A tyrosine on a loop of the target, a DUF6429 domain-containing protein from Pseudomonadota, meets both chains of the antibody Fv examined here. Around it lie a strand tryptophan, a short helix and several charged residues.

Target sequence: MKPGDTAQNRPKQENEGKMALDTDKIDDAALAILSLTLHYGDQIWKGVDWAITDRLHDKSLIENPRCKAKSLTLTPEGIERARAILEREFRMAE

Starting design: VH: EVQLVQSGAEVKKPGESLKISCKGSGYSFTSFPIGWVRQMPGKGLEWMGVIAIIISDARYSPSFQGQVTISADKSITTAYLQWSSLKASDTAMYYCARPDSLTGRELEYWGQGTLVTVSS VL: DIVMTQTPLSSPVTLGQPASISCRSSQSLLKSTGSTFLSWLQQRPGQPPRLLIYKVSNRLSGVPDRFSGSGAGTDFTLKISRVEAEDVGVYYCMQMSGDLATFGGGTKVEIK

Computed backbone of the complex, before any changes:
Amino acid sequence: MKPGDTAQNRPKQENEGKMALDTDKIDDAALAILSLTLHYGDQIWKGVDWAITDRLHDKSLIENPRCKAKSLTLTPEGIERARAILEREFRMAE
Amino acid sequence: EVQLVQSGAEVKKPGESLKISCKGSGYSFTSFPIGWVRQMPGKGLEWMGVIAIIISDARYSPSFQGQVTISADKSITTAYLQWSSLKASDTAMYYCARPDSLTGRELEYWGQGTLVTVSS
Amino acid sequence: DIVMTQTPLSSPVTLGQPASISCRSSQSLLKSTGSTFLSWLQQRPGQPPRLLIYKVSNRLSGVPDRFSGSGAGTDFTLKISRVEAEDVGVYYCMQMSGDLATFGGGTKVEIK
Repeated sequence: MKPGDTAQNRPKQENEGKMALDTDKIDDAALAILSLTLHYGDQIWKGVDWAITDRLHDKSLIENPRCKAKSLTLTPEGIERARAILEREFRMAE
Repeated sequence: EVQLVQSGAEVKKPGESLKISCKGSGYSFTSFPIGWVRQMPGKGLEWMGVIAIIISDARYSPSFQGQVTISADKSITTAYLQWSSLKASDTAMYYCARPDSLTGRELEYWGQGTLVTVSS
Repeated sequence: DIVMTQTPLSSPVTLGQPASISCRSSQSLLKSTGSTFLSWLQQRPGQPPRLLIYKVSNRLSGVPDRFSGSGAGTDFTLKISRVEAEDVGVYYCMQMSGDLATFGGGTKVEIK
């Protein structure tokens, strides 16, 4: 435990006053939202930050996001995860 | 239940404009795209294009690019197909249908069709 | 563009006998992910099309089990094991494995 780690107490000024965010939850939300543009079986529109799509690719939920195609391709795992997130988190209450 | 209800039949002359509609109900309209299909008299089905409702962006089959406009109004859960200048060759039945790539049940739901007749 | 070719164009059949409809694509419909987005539609006279089969072989809920789909790659088949009067209509294959959707030319099933 290093309370008072002075070299590392230099705060990241860009984060001052910001709430820390869970990137796994951000990626789940992005996947769910992008899946609303699903067409032609497994294609989605591009439209989010490269950091998010790189992480989705690292999780095997989309194919390589840095290709020239105007659409991104969801993997079968990506489609099922998007479906599960939409059902669990975004379905209207009865 | 999911329903797609289209506007009524149209009789038009060449050169006139037209906008036909497809109203979705029984589901979250912005959660699914809407596609448009042409069927010329006595002929098969032709895919015209699709609109991602959530972002209001359309993609067209090449033979229809620049020939029609696909749009939507989210506030009244309605998609549109529009011509700026009709031709006699636009005489056909036009269907809207809902893709569902999440389940793979592509075009499970269809509108009843809108007959467009363009004659001099 | 992926061209979908259906045969036969017309299939007159005796009630209770089988019918078989072929659909051939100009390119493989097998995606690198292992999926194949091929559907079969039925259009009864005077009605909009109706989805029967999706992803090659999955029957939509409410479609009788006398309908079956099969195939892979470029060759696909819809079979009706025992044709009934209500099966009269035009059948279309449809692919969504490219950057657009395309339909086959249709096969008319009728009772002779």

Every structure and outcome below is computed; none has been measured. HC and LC mark the antibody's heavy and light chains, and residues without a chain label belong to the target. Numbering runs sequentially along each chain, without an antibody scheme.

## Design 1: LC A101P

LC A101, in CDR-L3, rests against that tyrosine, Y40. What does proline do here?

The design scores above the start and becomes the current lead. Proline keeps the Y40 contact, and its ring probably offers more nonpolar surface than alanine's methyl group.

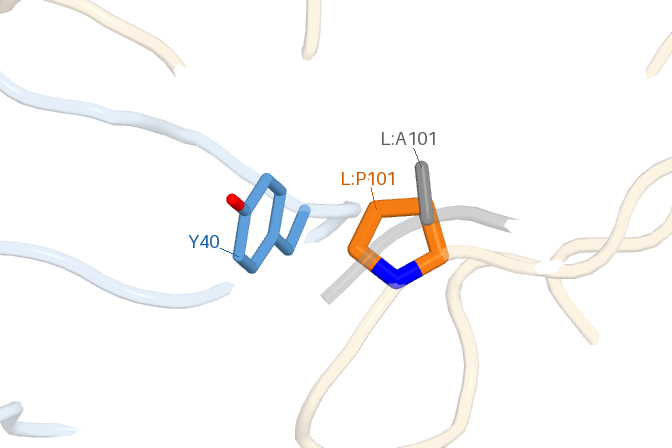
LC A101P beside Y40, with the old side chain gray, the new one orange and the target blue. Dashes in these pictures mark polar contacts in a single prediction; a bond that most other predictions lack is treated as absent in the text.

## Design 2: LC F37K

Can lysine replace LC F37, the CDR-L1 ring lying against G41 and D42?

Predicted affinity decreases sharply, and no reliable binding arrangement emerges. Although D42 is acidic, a flexible, charged chain seems a poor substitute for a flat ring against this loop.

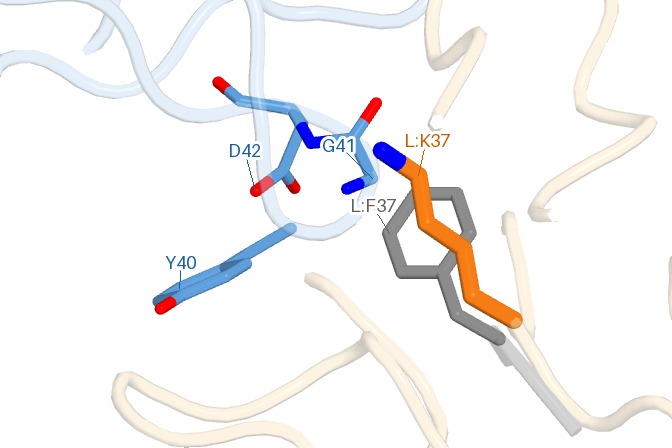
LC F37K laid onto the earlier design's pose, near Y40, G41 and D42.

## Design 3: HC L102R

In CDR-H3, HC L102 touches L38 and R83. How does arginine fare?

The modelled interface improves, and the mutation is carried forward. Arginine keeps both contacts and reaches L86, so its length may be what helps along this helix.

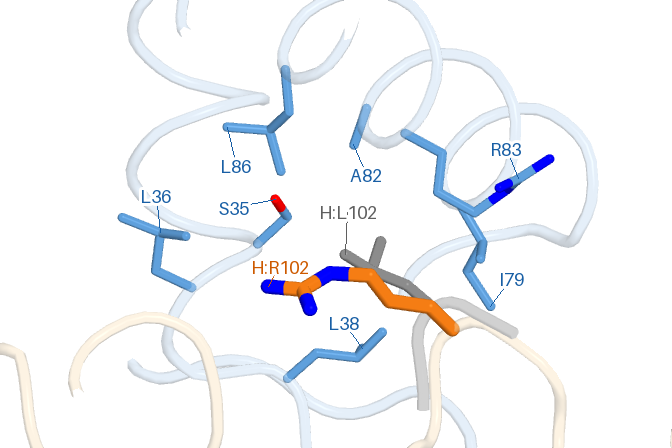
HC L102R with nearby target residues including S35, L38, R83 and L86.

## Design 4: HC S101R

Next door, HC S101 sits against L38, H39 and G41, hydrogen-bonding to the G41 backbone. What happens with arginine here?

This design scores far below the current lead and cannot be placed on the target with confidence. The space that holds serine is probably too tight for arginine.

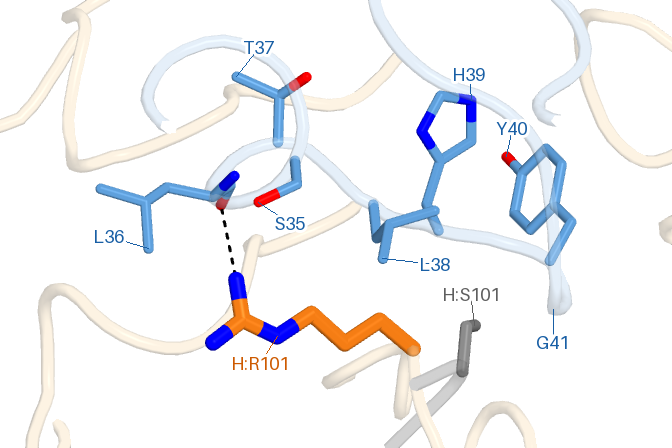
HC S101R beside the target stretch from S35 to G41.

## Design 5: HC P33V

HC P33, in CDR-H1, only grazes L38 and H39. What does valine change?

It is predicted to stabilize the complex and joins the current lead. Valine settles against T37 and H39, which apparently outweighs two contacts lost elsewhere: HC S101 with H39, and HC R102 with R83.

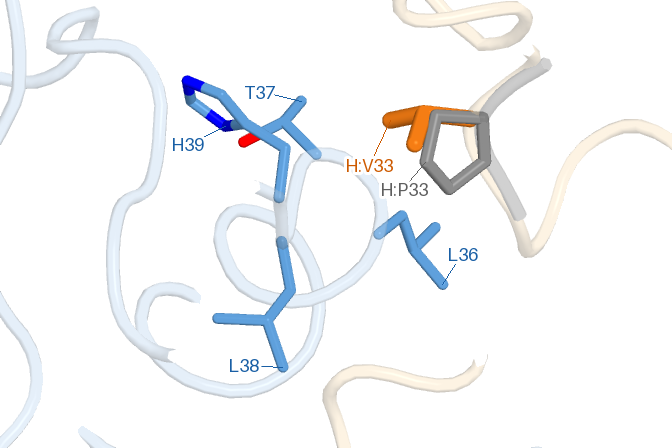
HC P33V with L36, T37, L38 and H39.

## Design 6: HC I55P

Does proline suit the place of HC I55, which leans on T37 and W45 from CDR-H2?

The modelled interface deteriorates, so isoleucine stays. Proline loses W45 and scarcely reaches T37, making reduced nonpolar packing the likely cause.

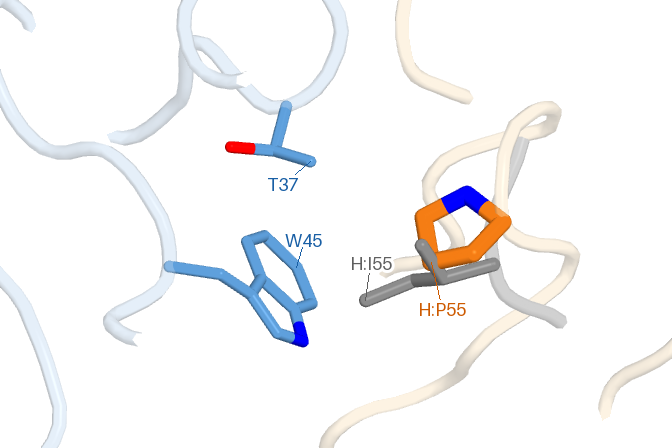
HC I55P beside T37 and W45.

## Design 7: HC V33I

HC V33 now contacts T37 and H39. What does isoleucine's extra carbon do?

Predicted affinity decreases, and valine is retained. Isoleucine holds H39 but loses T37. Of the three residues compared here, only valine fits against both, suggesting that shape matters more than bulk.

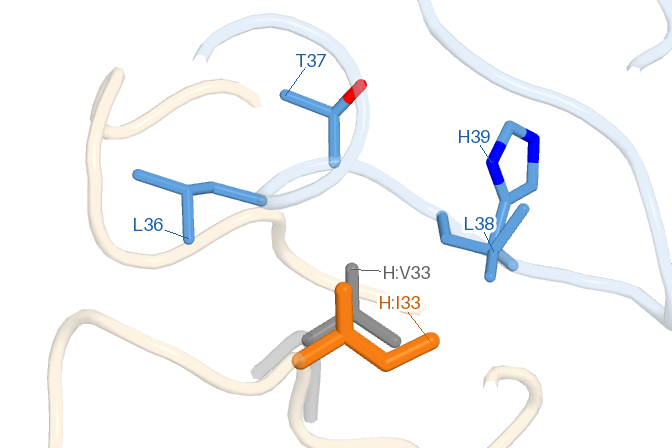
HC V33I with the target stretch from L36 to H39.

## Design 8: HC S31T

HC S31 brushes L36 from CDR-H1. Does threonine make a difference?

The design scores level with the current lead and is not adopted. Threonine packs against L36 and HC S101 regains H39, but HC R102 loses a hydrogen bond to the S35 backbone. These changes may cancel.

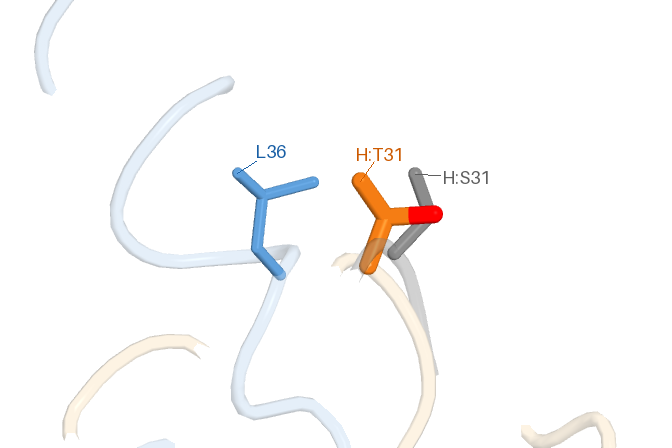
HC S31T next to L36.

## Design 9: HC D57I

In CDR-H2, HC D57 both touches W45 and hydrogen-bonds to it. How does nonpolar isoleucine compare?

The mutation is predicted to destabilize the complex. Packing on W45 survives, but isoleucine's side chain cannot accept a hydrogen bond from the indole NH, which probably explains the cost.

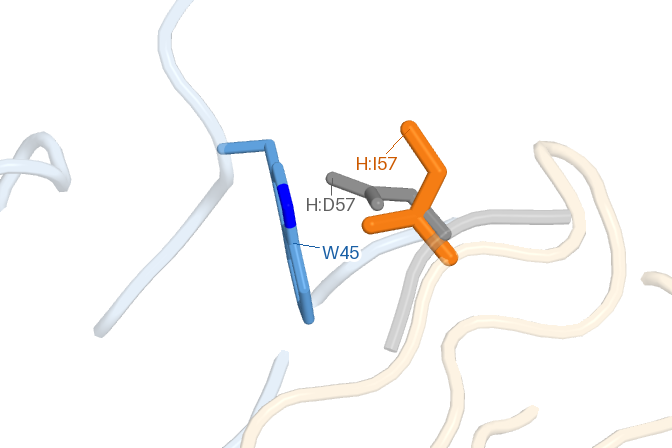
HC D57I beside W45.

## Design 10: HC F32V

HC F32, in CDR-H1, makes only glancing contact with L36. What if it shrinks to valine?

The design scores below the current lead. Valine also skims L36, and the LC G98 backbone gains a hydrogen bond to Q43, so the contacts do not explain the decline.

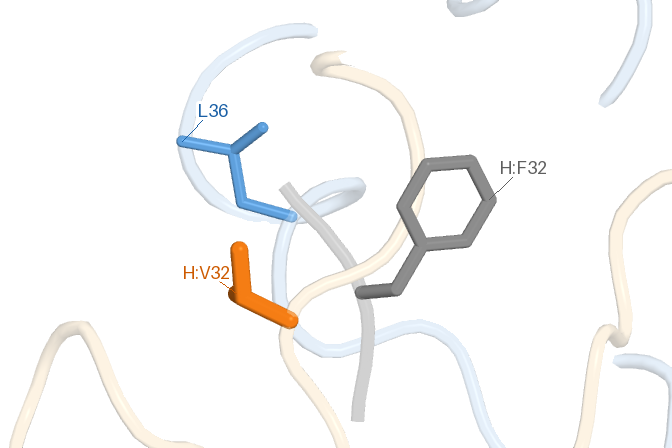
HC F32V near L36.

## Design 11: LC M96G

LC M96 presses against Y40 from CDR-L3. What follows when glycine takes its place?

The modelled interface deteriorates badly. Glycine hardly reaches Y40 or G41, while HC S101 loses its G41 contact and HC R102 its bond to S35. Methionine may both cushion the tyrosine and help position CDR-H3.

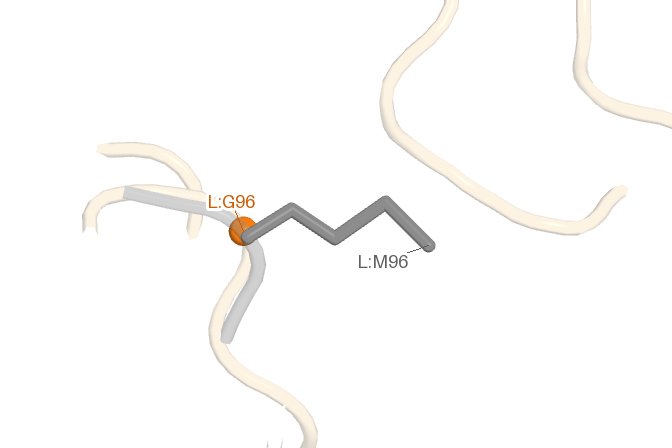
LC M96G with the old binder laid onto the new pose and no target residue close enough to draw.

## Design 12: HC R59G

HC R59, in CDR-H2, lies along W45 and K70 and hydrogen-bonds to S71 and the K70 backbone. How does glycine do beside this positively charged lysine?

Predicted affinity decreases steeply. Only a faint W45 contact remains. Losing the packing and hydrogen bonds apparently costs far more than any relief of charge repulsion returns.

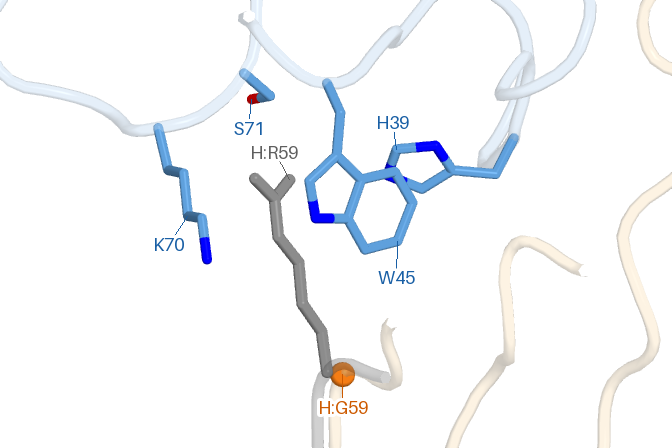
HC R59G with H39, W45, K70 and S71.

## Design 13: HC R59T

What if threonine instead replaces HC R59 against W45, K70 and S71?

This design scores below the current lead, though by less than the glycine variant. Threonine preserves W45 packing but makes neither hydrogen bond, suggesting that both packing and polar reach contribute. Arginine stays.

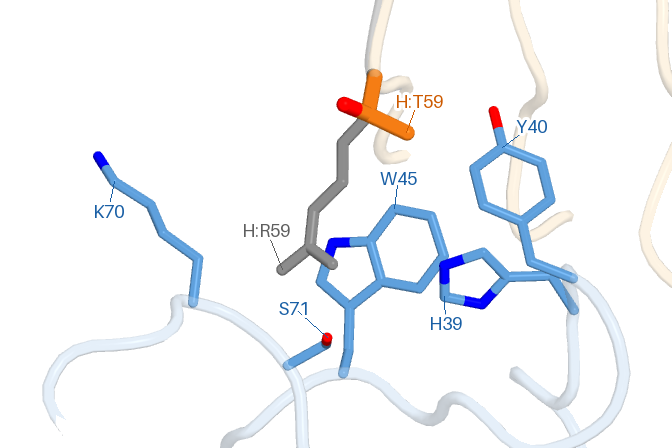
HC R59T with H39, Y40, W45, K70 and S71.

## Design 14: LC P101Y

LC P101 sits against Y40. What comes of pairing tyrosine with tyrosine?

The modelled interface deteriorates. The new ring still touches Y40, LC L100 now does too, and HC S101 picks up H39. These contacts leave the result unexplained, though a bulky aromatic may fit awkwardly.

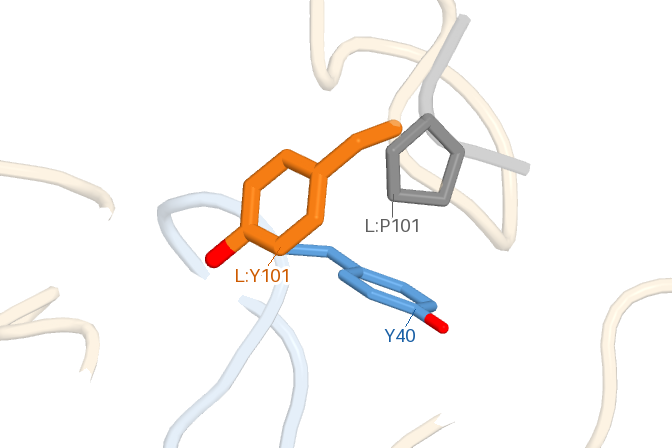
LC P101Y beside Y40.

## Design 15: LC P101L

How does leucine serve in place of LC P101, again facing Y40?

Predicted affinity is essentially unchanged, and proline remains. Leucine keeps the Y40 contact, suggesting that a medium-sized aliphatic group matters more than proline's backbone constraint.

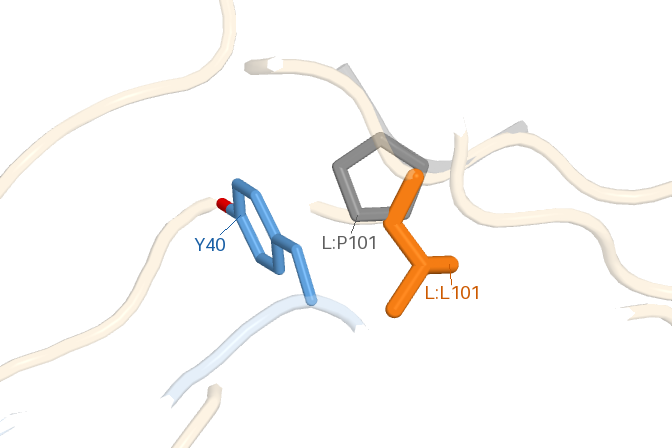
LC P101L next to Y40.

## Design 16: HC T30I

HC T30, in CDR-H1, is just within reach of L36. What does the more hydrophobic isoleucine bring?

The design scores about the same, leaving the current lead in place. Isoleucine's contact with L36 is equally marginal, so the position is probably too peripheral to count for much.

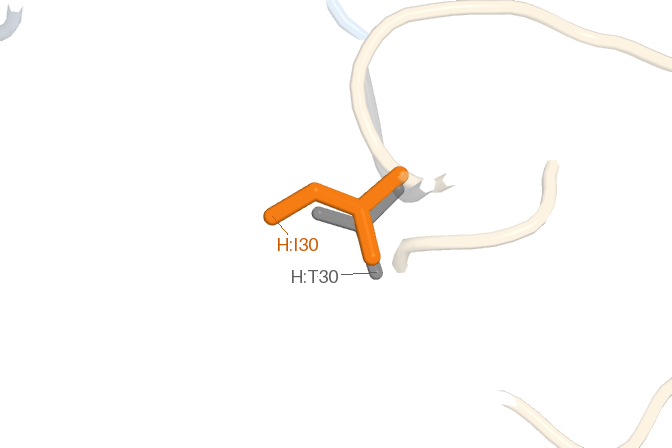
HC T30I, with no target residue near enough to draw.

## Design 17: LC S32N

LC S32 hydrogen-bonds to E63 from CDR-L1. Can asparagine stand in?

The modelled interface is neither better nor worse, and serine is kept. Asparagine loses the bond and only brushes E63. That bond may be worth little, perhaps because water can replace it.

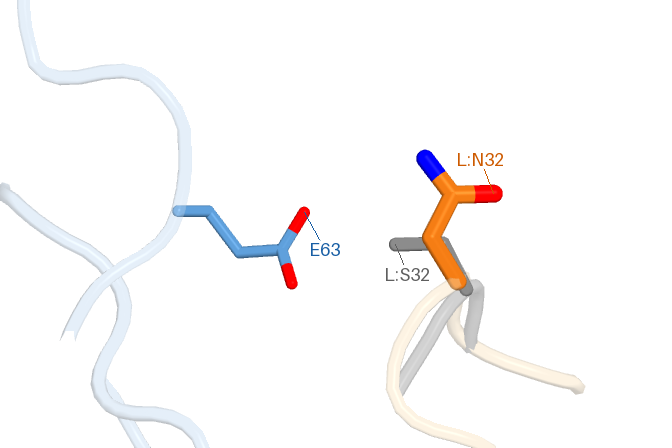
LC S32N near E63.

## Design 18: HC F32I

What happens when isoleucine replaces HC F32, with its light touch on L36?

The mutation is predicted to destabilize the complex. Isoleucine packs against L36 and HC E106 against G41, but HC V33 loses H39, HC I54 loses L36 and HC I55 loses T37. Since valine also scores lower here, the phenyl ring may support the antibody's own loops.

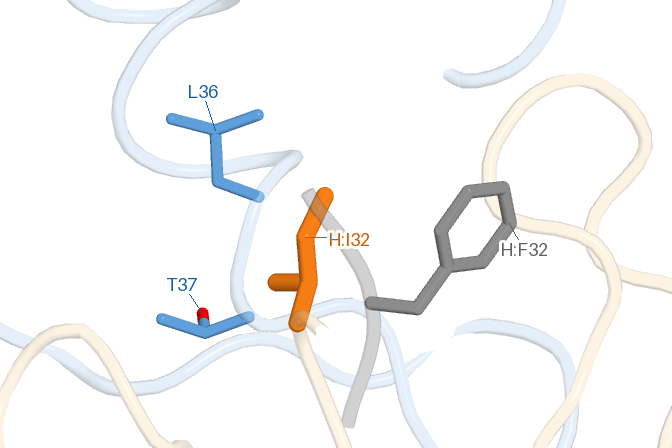
HC F32I with L36 and T37.

## What this target wants from a binder

The best of the series is design 5, carrying LC A101P + HC L102R + HC P33V. It scores far above the start, and its interface is predicted with moderate confidence.

Final design: VH: EVQLVQSGAEVKKPGESLKISCKGSGYSFTSFVIGWVRQMPGKGLEWMGVIAIIISDARYSPSFQGQVTISADKSITTAYLQWSSLKASDTAMYYCARPDSRTGRELEYWGQGTLVTVSS VL: DIVMTQTPLSSPVTLGQPASISCRSSQSLLKSTGSTFLSWLQQRPGQPPRLLIYKVSNRLSGVPDRFSGSGAGTDFTLKISRVEAEDVGVYYCMQMSGDLPTFGGGTKVEIK

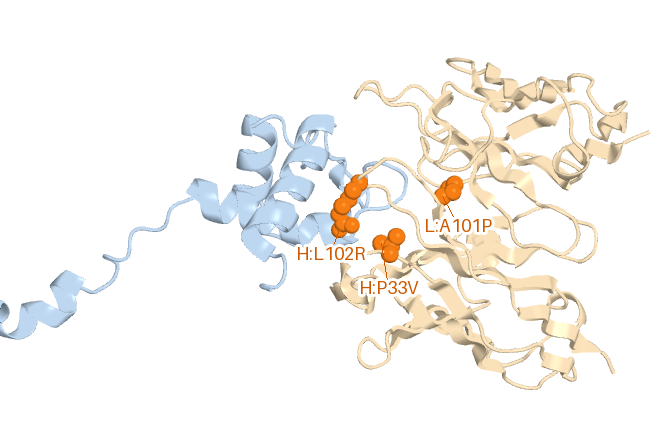
The final complex, with the target pale blue, the binder pale orange and side chains that differ from the start as orange spheres.

The predictions favor a snug, largely nonpolar enclosure for Y40: methionine at LC 96 and proline or leucine at LC 101, alongside the untested HC W47 and HC V50. Near G41, they favor an aromatic ring at LC 37 and a small serine at HC 101.

Around W45, they favor isoleucine packing at HC 55, a hydrogen-bond acceptor at HC 57 and arginine at HC 59, reaching K70 and S71. Valine at HC 33 fits T37 and H39, while arginine at HC 102 touches L38 and bonds to the S35 backbone. Phenylalanine is preferred at HC 32 despite little direct contact, whereas HC 30, HC 31 and LC 32 tolerate the mutations tried.

The largest predicted penalties mark what to avoid: long, positively charged side chains at LC 37 or HC 101, and glycine at LC 96 or HC 59.